Researcher: The binder covers a patch of loops, a short helix and a bit of strand on a CBS domain-containing protein from Bowmanella.

The target sequence is: MRIGDLPLRTVIRYVKTTDTLETARQQMLKTNVSSLLVVDSQAAPKAILTSRDMLKVSSTEHVPIASLASRPLLTLSEDADMRQACSLMLEHGCHHVVVVRNEDVVGVLSSLDIVAYYLSL

The starting minibinder, 85 residues long, is: MSFVDEVIEFAKLAAERDDNYEEDNGELIAWWRFYGDNFALYVSEDRASLYKNGVEKNLLELDDEEEEEIREEMEEMVEEYEAEQ

Modelled complex:
Amino acid sequence: MRIGDLPLRTVIRYVKTTDTLETARQQMLKTNVSSLLVVDSQAAPKAILTSRDMLKVSSTEHVPIASLASRPLLTLSEDADMRQACSLMLEHGCHHVVVVRNEDVVGVLSSLDIVAYYLSL
Amino acid sequence: MSFVDEVIEFAKLAAERDDNYEEDNGELIAWWRFYGDNFALYVSEDRASLYKNGVEKNLLELDDEEEEEIREEMEEMVEEYEAEQ
Repeated sequence: MRIGDLPLRTVIRYVKTTDTLETARQQMLKTNVSSLLVVDSQAAPKAILTSRDMLKVSSTEHVPIASLASRPLLTLSEDADMRQACSLMLEHGCHHVVVVRNEDVVGVLSSLDIVAYYLSL
Repeated sequence: MSFVDEVIEFAKLAAERDDNYEEDNGELIAWWRFYGDNFALYVSEDRASLYKNGVEKNLLELDDEEEEEIREEMEEMVEEYEAEQ
């Protein structure tokens, strides 16, 4: 099964690298999500910012998102299989992968999505 | 050249390696990683702050000793980047 065939999170909430961490925190709370896609001024994806990342700083009010956005953005083709997604997550110690089709973002796959799929078999 | 200008010049060199440099509307932001640490530089008309793992150092409020510490850290990163080529 291709990861593109999974019920991915396709409604992707995003913030800009120049926004503050407080803006990100409030967007997570307002939209009830635990991760946001970070984009630059050209709308290019640069990172996934998680609620867990917010725990690493003592204040979010004036801190730019870019200060935590240097982690590699992990991407996979929608044609990749589940083993490739698992391997990538384990290799980099991450819980999210951006799924692309010809460099266009089609969704976000989380480790929890993989668990949910496994339990549905 | 001011100390802030020195930091900007370094930040451009470091951030350009991954295309992580933006200037828009009088604001400059650059970010890079060195080993396990995340760095960002934010500059505007009335702010100049260097962040290390989200912890701010206000570049406009440093004494000479603090500036030298940052200068030494930047030199270490430059040396490592040149060794990678």

How do they meet?

Modeller: Mostly through the binder's strands, with I29, W31 and Y51 lying across the target surface around T17, P64 and A66. All structures and binding changes here are computed, not measured. Each mutant is compared with the parent sequence, the best design so far.

Researcher: Binder D19 hydrogen-bonds through its backbone to target K46, and binder A40 rests on target S67. Is predicted binding up, down or flat after D19Y with A40L?

Modeller: Down, with no reliable placement on the target. Leucine may be too bulky, though this pair cannot separate the two mutations.

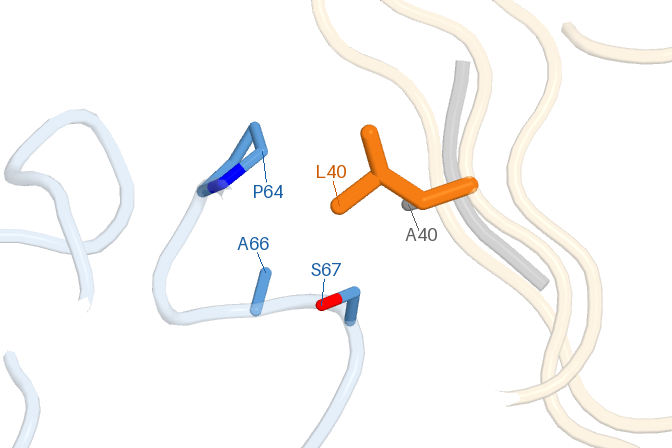
A40L near target P64, A66 and S67, with the old side chain gray, the new one orange and target residues blue. Throughout, dashed lines are the polar contacts of just the one model drawn; only those that persist from model to model count as bonds in the text.

Researcher: Binder E22 hydrogen-bonds to target T17 and the S41 backbone, close to acidic D40. Binder loop residue G54 grazes target V57, V63, S67 and L68. Does E22Q with G54S gain or lose affinity?

Modeller: Neither; predicted affinity is about the same, and the parent sequence stays. The pose is uncertain, so contacts offer no explanation.

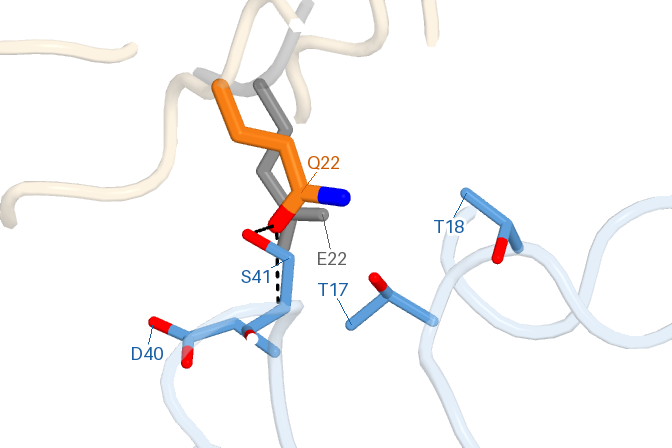
E22Q beside target T17, T18, D40 and S41.

Researcher: Binder D5, in the first helix, has no steady contact. Binder Y51 lies against target V63, P64 and S67 and hydrogen-bonds to the H62 backbone. What is expected of binding after D5R with Y51S?

Modeller: Decline. No dependable pose emerges, but losing the ring's hydrophobic cover seems the likelier cause.

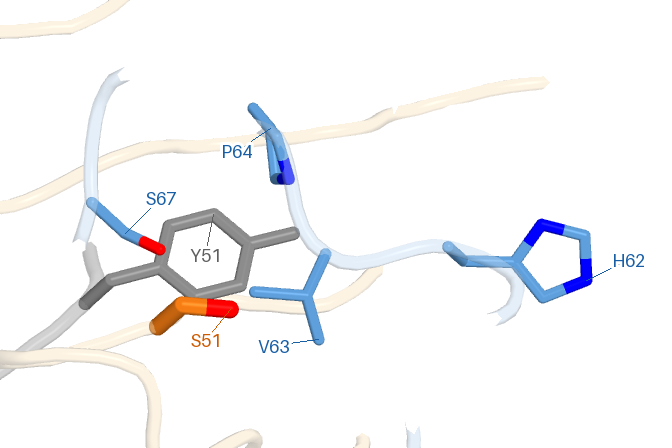
Y51S beside target H62, V63, P64 and S67.

Researcher: Binder N20 hydrogen-bonds to target K46, while binder W31 sits against target T17, K46 and A66. How does predicted affinity change with N20A and W31T?

Modeller: It falls, and the placement is unclear. Losing either the hydrogen-bonding amide or the broad aromatic face could be responsible.

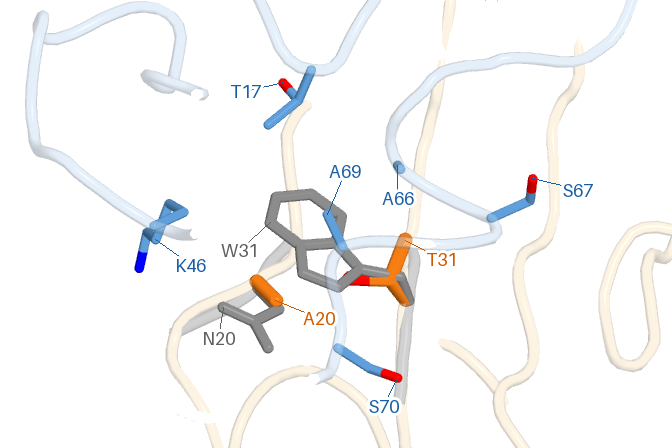
W31T and N20A, overlaid on the parent pose, near target T17, K46, A66 and S70.

Researcher: Binder R33, on the second strand, only brushes target S70 and P72. Is modelled binding up, down or flat after R33Q?

Modeller: Flat, so it is not kept. The pose is unresolved, but the arginine's charge seems to matter little here.

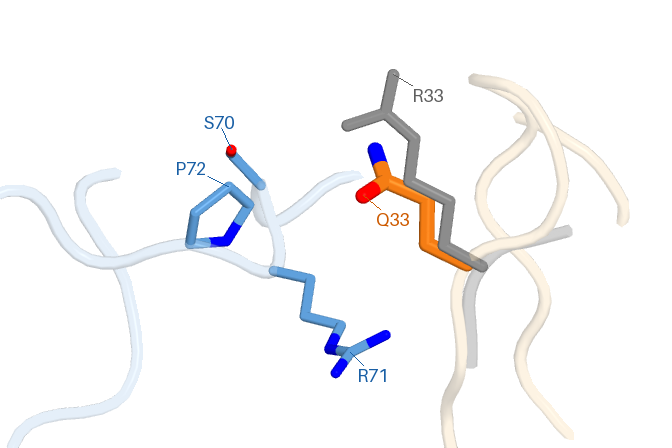
R33Q beside target S70, R71 and P72.

Researcher: Binder R47, on the fourth strand, just reaches target H62. Does R47L gain or lose affinity?

Modeller: It loses predicted affinity and has no trustworthy pose. So faint a contact does not explain the loss.

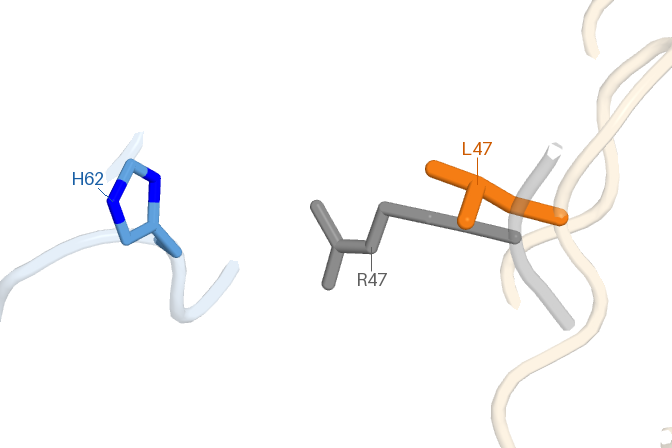
R47L beside target H62.

Researcher: E22N puts a shorter, neutral side chain where the binder's glutamate meets target T17, D40 and S41. What is the predicted consequence for binding?

Modeller: A decline, without a clear pose. Removing the negative charge near target D40 is apparently not enough to help.

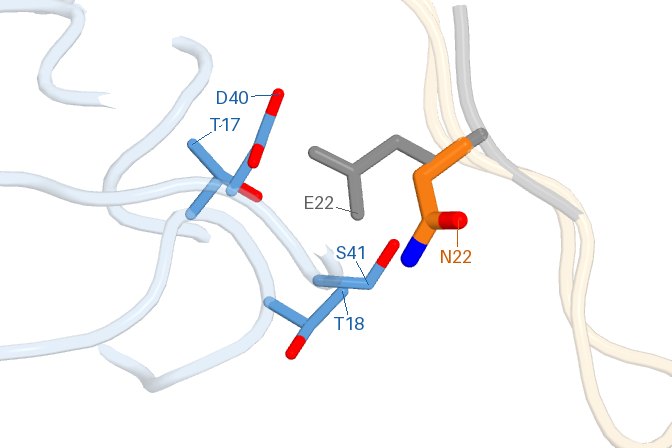
E22N, overlaid on the parent pose, near target T17, D40 and S41.

Researcher: N20S with W31F shrinks two binder residues touching target K46, the tryptophan also covering target T17 and A66. What happens to predicted affinity?

Modeller: It falls. The new contacts are uncertain; phenylalanine may be a poor substitute, or serine may miss the lysine.

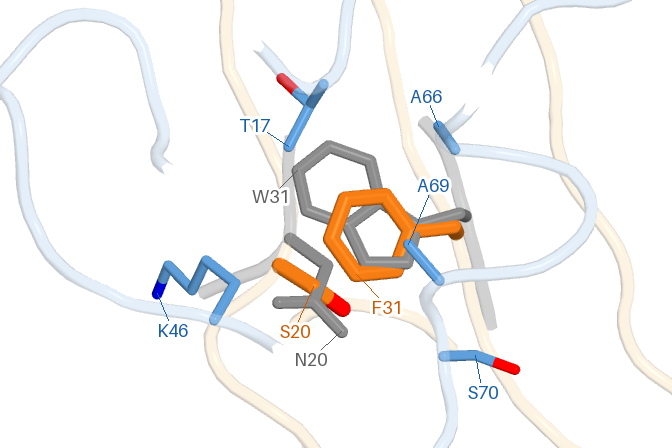
W31F and N20S near target T17, K46, A66 and S70.

Researcher: Now A40L comes alone, on the binder's third strand, against target S67. Is computed binding up, down or flat?

Modeller: Down, so leucine is unfavorable by itself. Crowding against the target's helix is plausible, though no reliable pose confirms it.

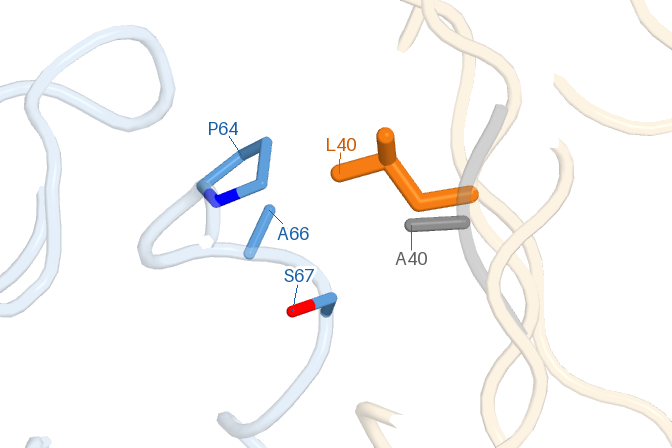
A40L beside target P64, A66 and S67.

Researcher: E22Q alone keeps the length of the glutamate that bonds to target T17 and S41. Does it gain or lose affinity?

Modeller: It loses predicted affinity, with the placement unsettled. Both amides fare poorly, suggesting the carboxylate is useful. G54S may have offset this loss earlier.

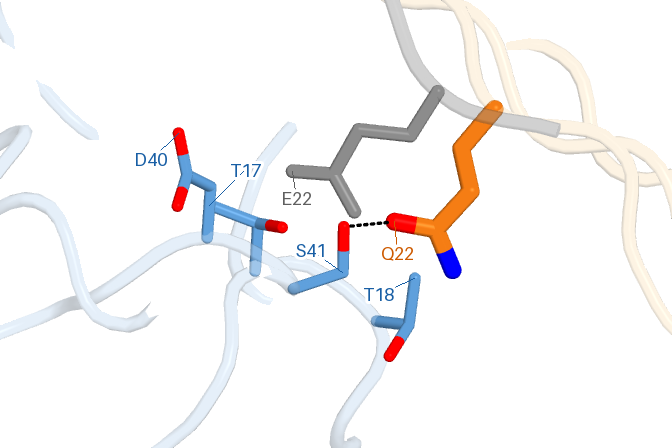
E22Q near target T17, T18, D40 and S41.

Researcher: R47N with Y51L alters the binder's fourth strand, where both residues meet target H62 and the tyrosine covers target V63, P64 and S67. A verdict on predicted binding?

Modeller: Decline. The pose is doubtful. Leucine may not replace a flat ring, but losing the arginine could also account for it.

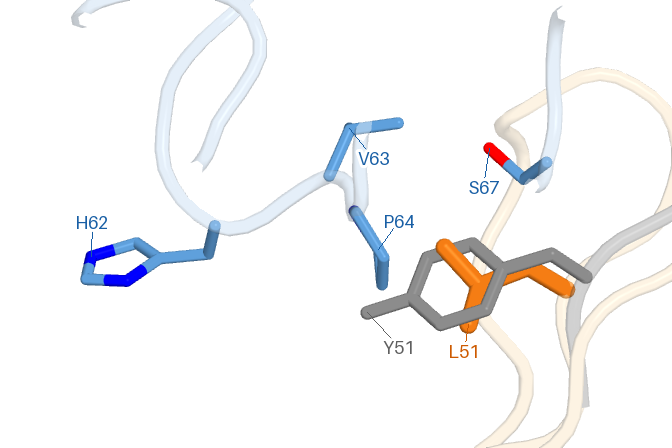
Y51L beside target H62, V63, P64 and S67.

Researcher: E22D shortens the binder side chain at target T17, D40 and S41 while keeping its charge. How does predicted affinity change?

Modeller: It rises sharply, and this becomes the parent sequence. Binder D22 gives up the bond to target T17 but hydrogen-bonds to both the backbone and side chain of target S41, still near D40. Since asparagine did not help, short reach and a carboxylate probably matter together.

Elsewhere, binder D19 gains a salt bridge to target K46, binder D24 meets target S41, and binder W31 bonds to the target's A69 backbone. Binder N20 loses its bond to target K46, and binder Y51 leaves target S67.

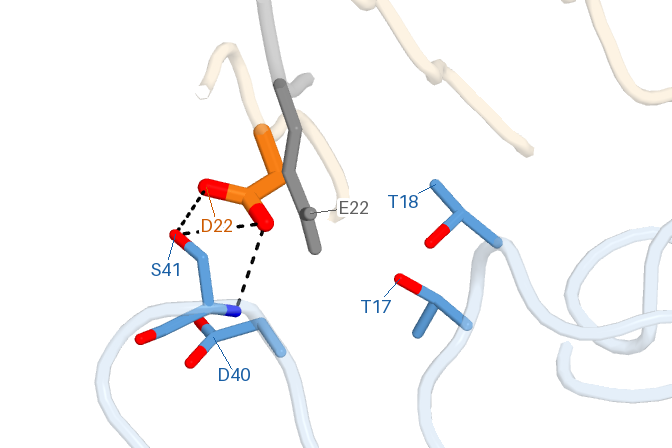
E22D beside target T17, T18, D40 and S41.

Researcher: Binder D18, in the first helix, has no lasting contact, while D22 bonds to target S41. Is predicted binding up, down or flat after D18G with D22Y?

Modeller: Far down, with no credible pose. Tyrosine probably disrupts the bonds to the serine, and glycine may also loosen the helix.

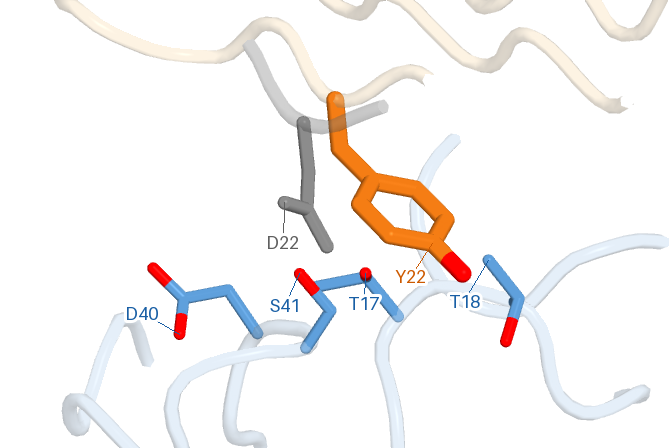
D22Y beside target T17, T18, D40 and S41.

Researcher: Binder E27, on the second strand, skims target T18. Does E27R gain or lose affinity?

Modeller: It loses predicted affinity. Yet the arginine settles against target T18, binder D22 and I29 gain contacts with target T17, and binder N38 packs against target S70. These contacts do not explain the loss.

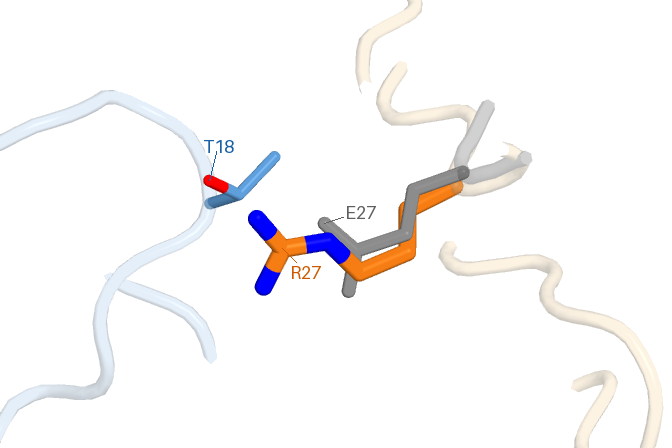
E27R beside target T18.

Researcher: Binder W31 now covers target T17, K46, A66, A69 and S70 and bonds to the A69 backbone. Binder Y51 rests on target V63 and P64. What is predicted for W31Y with Y51F?

Modeller: Improvement, and both carry forward. Binder Y31 loses the target K46 contact and the A69 bond but keeps the other packing, while binder F51 still covers target V63 and P64. Binder Y42 now meets target T18, binder R47 bonds to the target's H62 backbone, and binder D22 eases off target D40. Smaller rings may let the sheet seat better, though neither mutation can be credited alone.

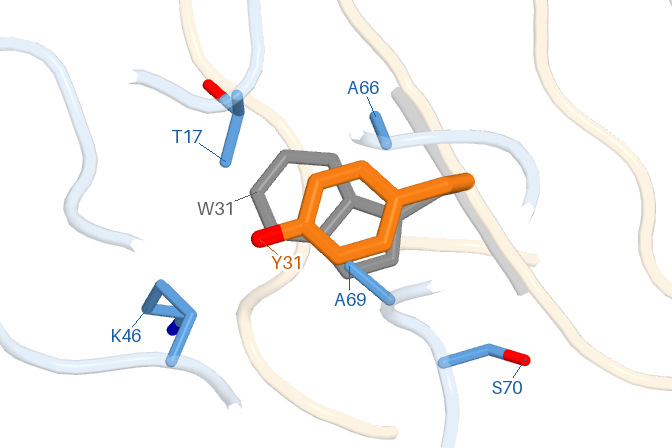
W31Y beside target T17, K46, A66, A69 and S70.

Researcher: In the binder's loops, N20 now lightly touches target K46 and S70, and G54 grazes target V57, V63 and S67. How does predicted affinity respond to N20H with G54T?

Modeller: It rises, and both join the parent sequence. Binder H20 lies against target S70, and binder T54 against target V57, V63 and L68. The binder's W32 backbone bonds to target S70 as binder N38 loses that bond, and binder R33 meets target R71. Threonine's methyl group plausibly suits the hydrophobic patch, but histidine may contribute too.

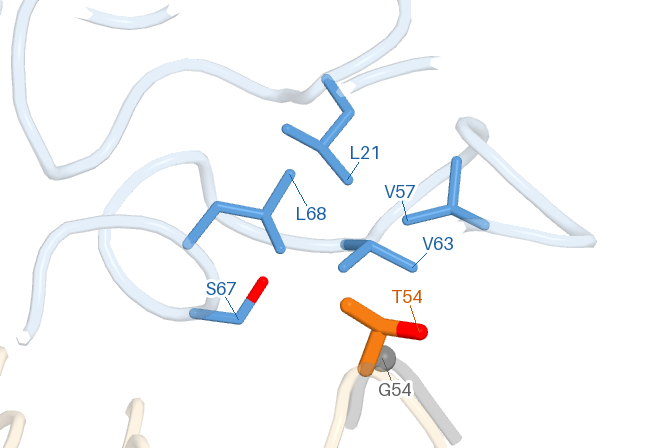
G54T near target L21, V57, V63, S67 and L68.

Researcher: Binder W32 makes that backbone bond to target S70, which binder F39 scarcely reaches. What is the expected binding consequence of W32F with F39T?

Modeller: A steep decline, with no dependable pose. A backbone bond does not require tryptophan, so these aromatic side chains may instead support the binder's fold.

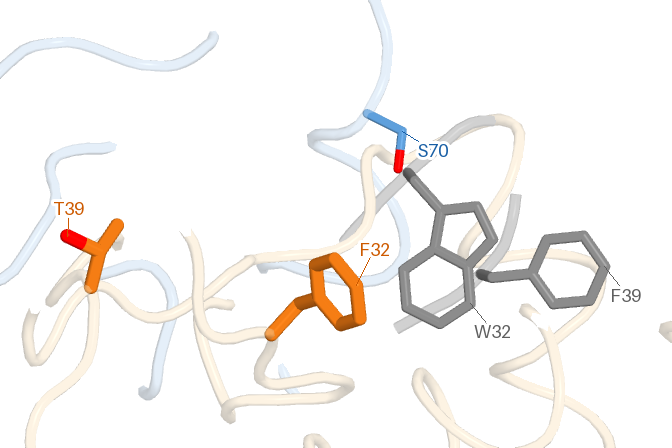
F39T and W32F, overlaid on the parent pose, near target S70.

Researcher: Which design comes out best overall?

Modeller: The one carrying N20H, E22D, W31Y, Y51F and G54T. It is predicted to bind far better than the start, with a confidently modelled interface.

Its sequence is: MSFVDEVIEFAKLAAERDDHYDEDNGELIAYWRFYGDNFALYVSEDRASLFKNTVEKNLLELDDEEEEEIREEMEEMVEEYEAEQ

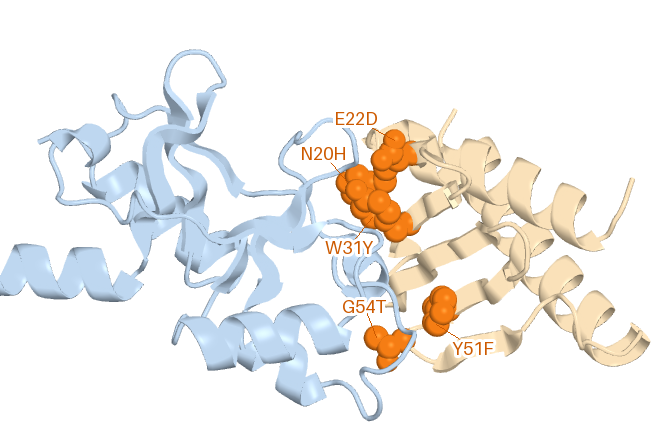
The final complex, with the target pale blue, the binder pale orange and side chains that differ from the start as orange spheres.

Researcher: What does this target want from a binder?

Modeller: The predictions most clearly favor aspartate at binder position 22, bonding to target S41, accompanied by binder D19 pairing with target K46. They favor a center of binder I29, Y31 and F51 over target T17, T18, V63, P64 and A66, with a small residue at binder position 40 and arginine kept at 47. Binder H20 and T54 are favored as a pair, reaching target S70 and the hydrophobic patch around V57.

On the binder, they argue against amides at 22, leucine at 40 or 47, and arginine at 27. Less certainly, because those mutations came in pairs, they disfavor tyrosine at 22, nonaromatic residues at 31 or 51, and shrinking W32 and F39 together.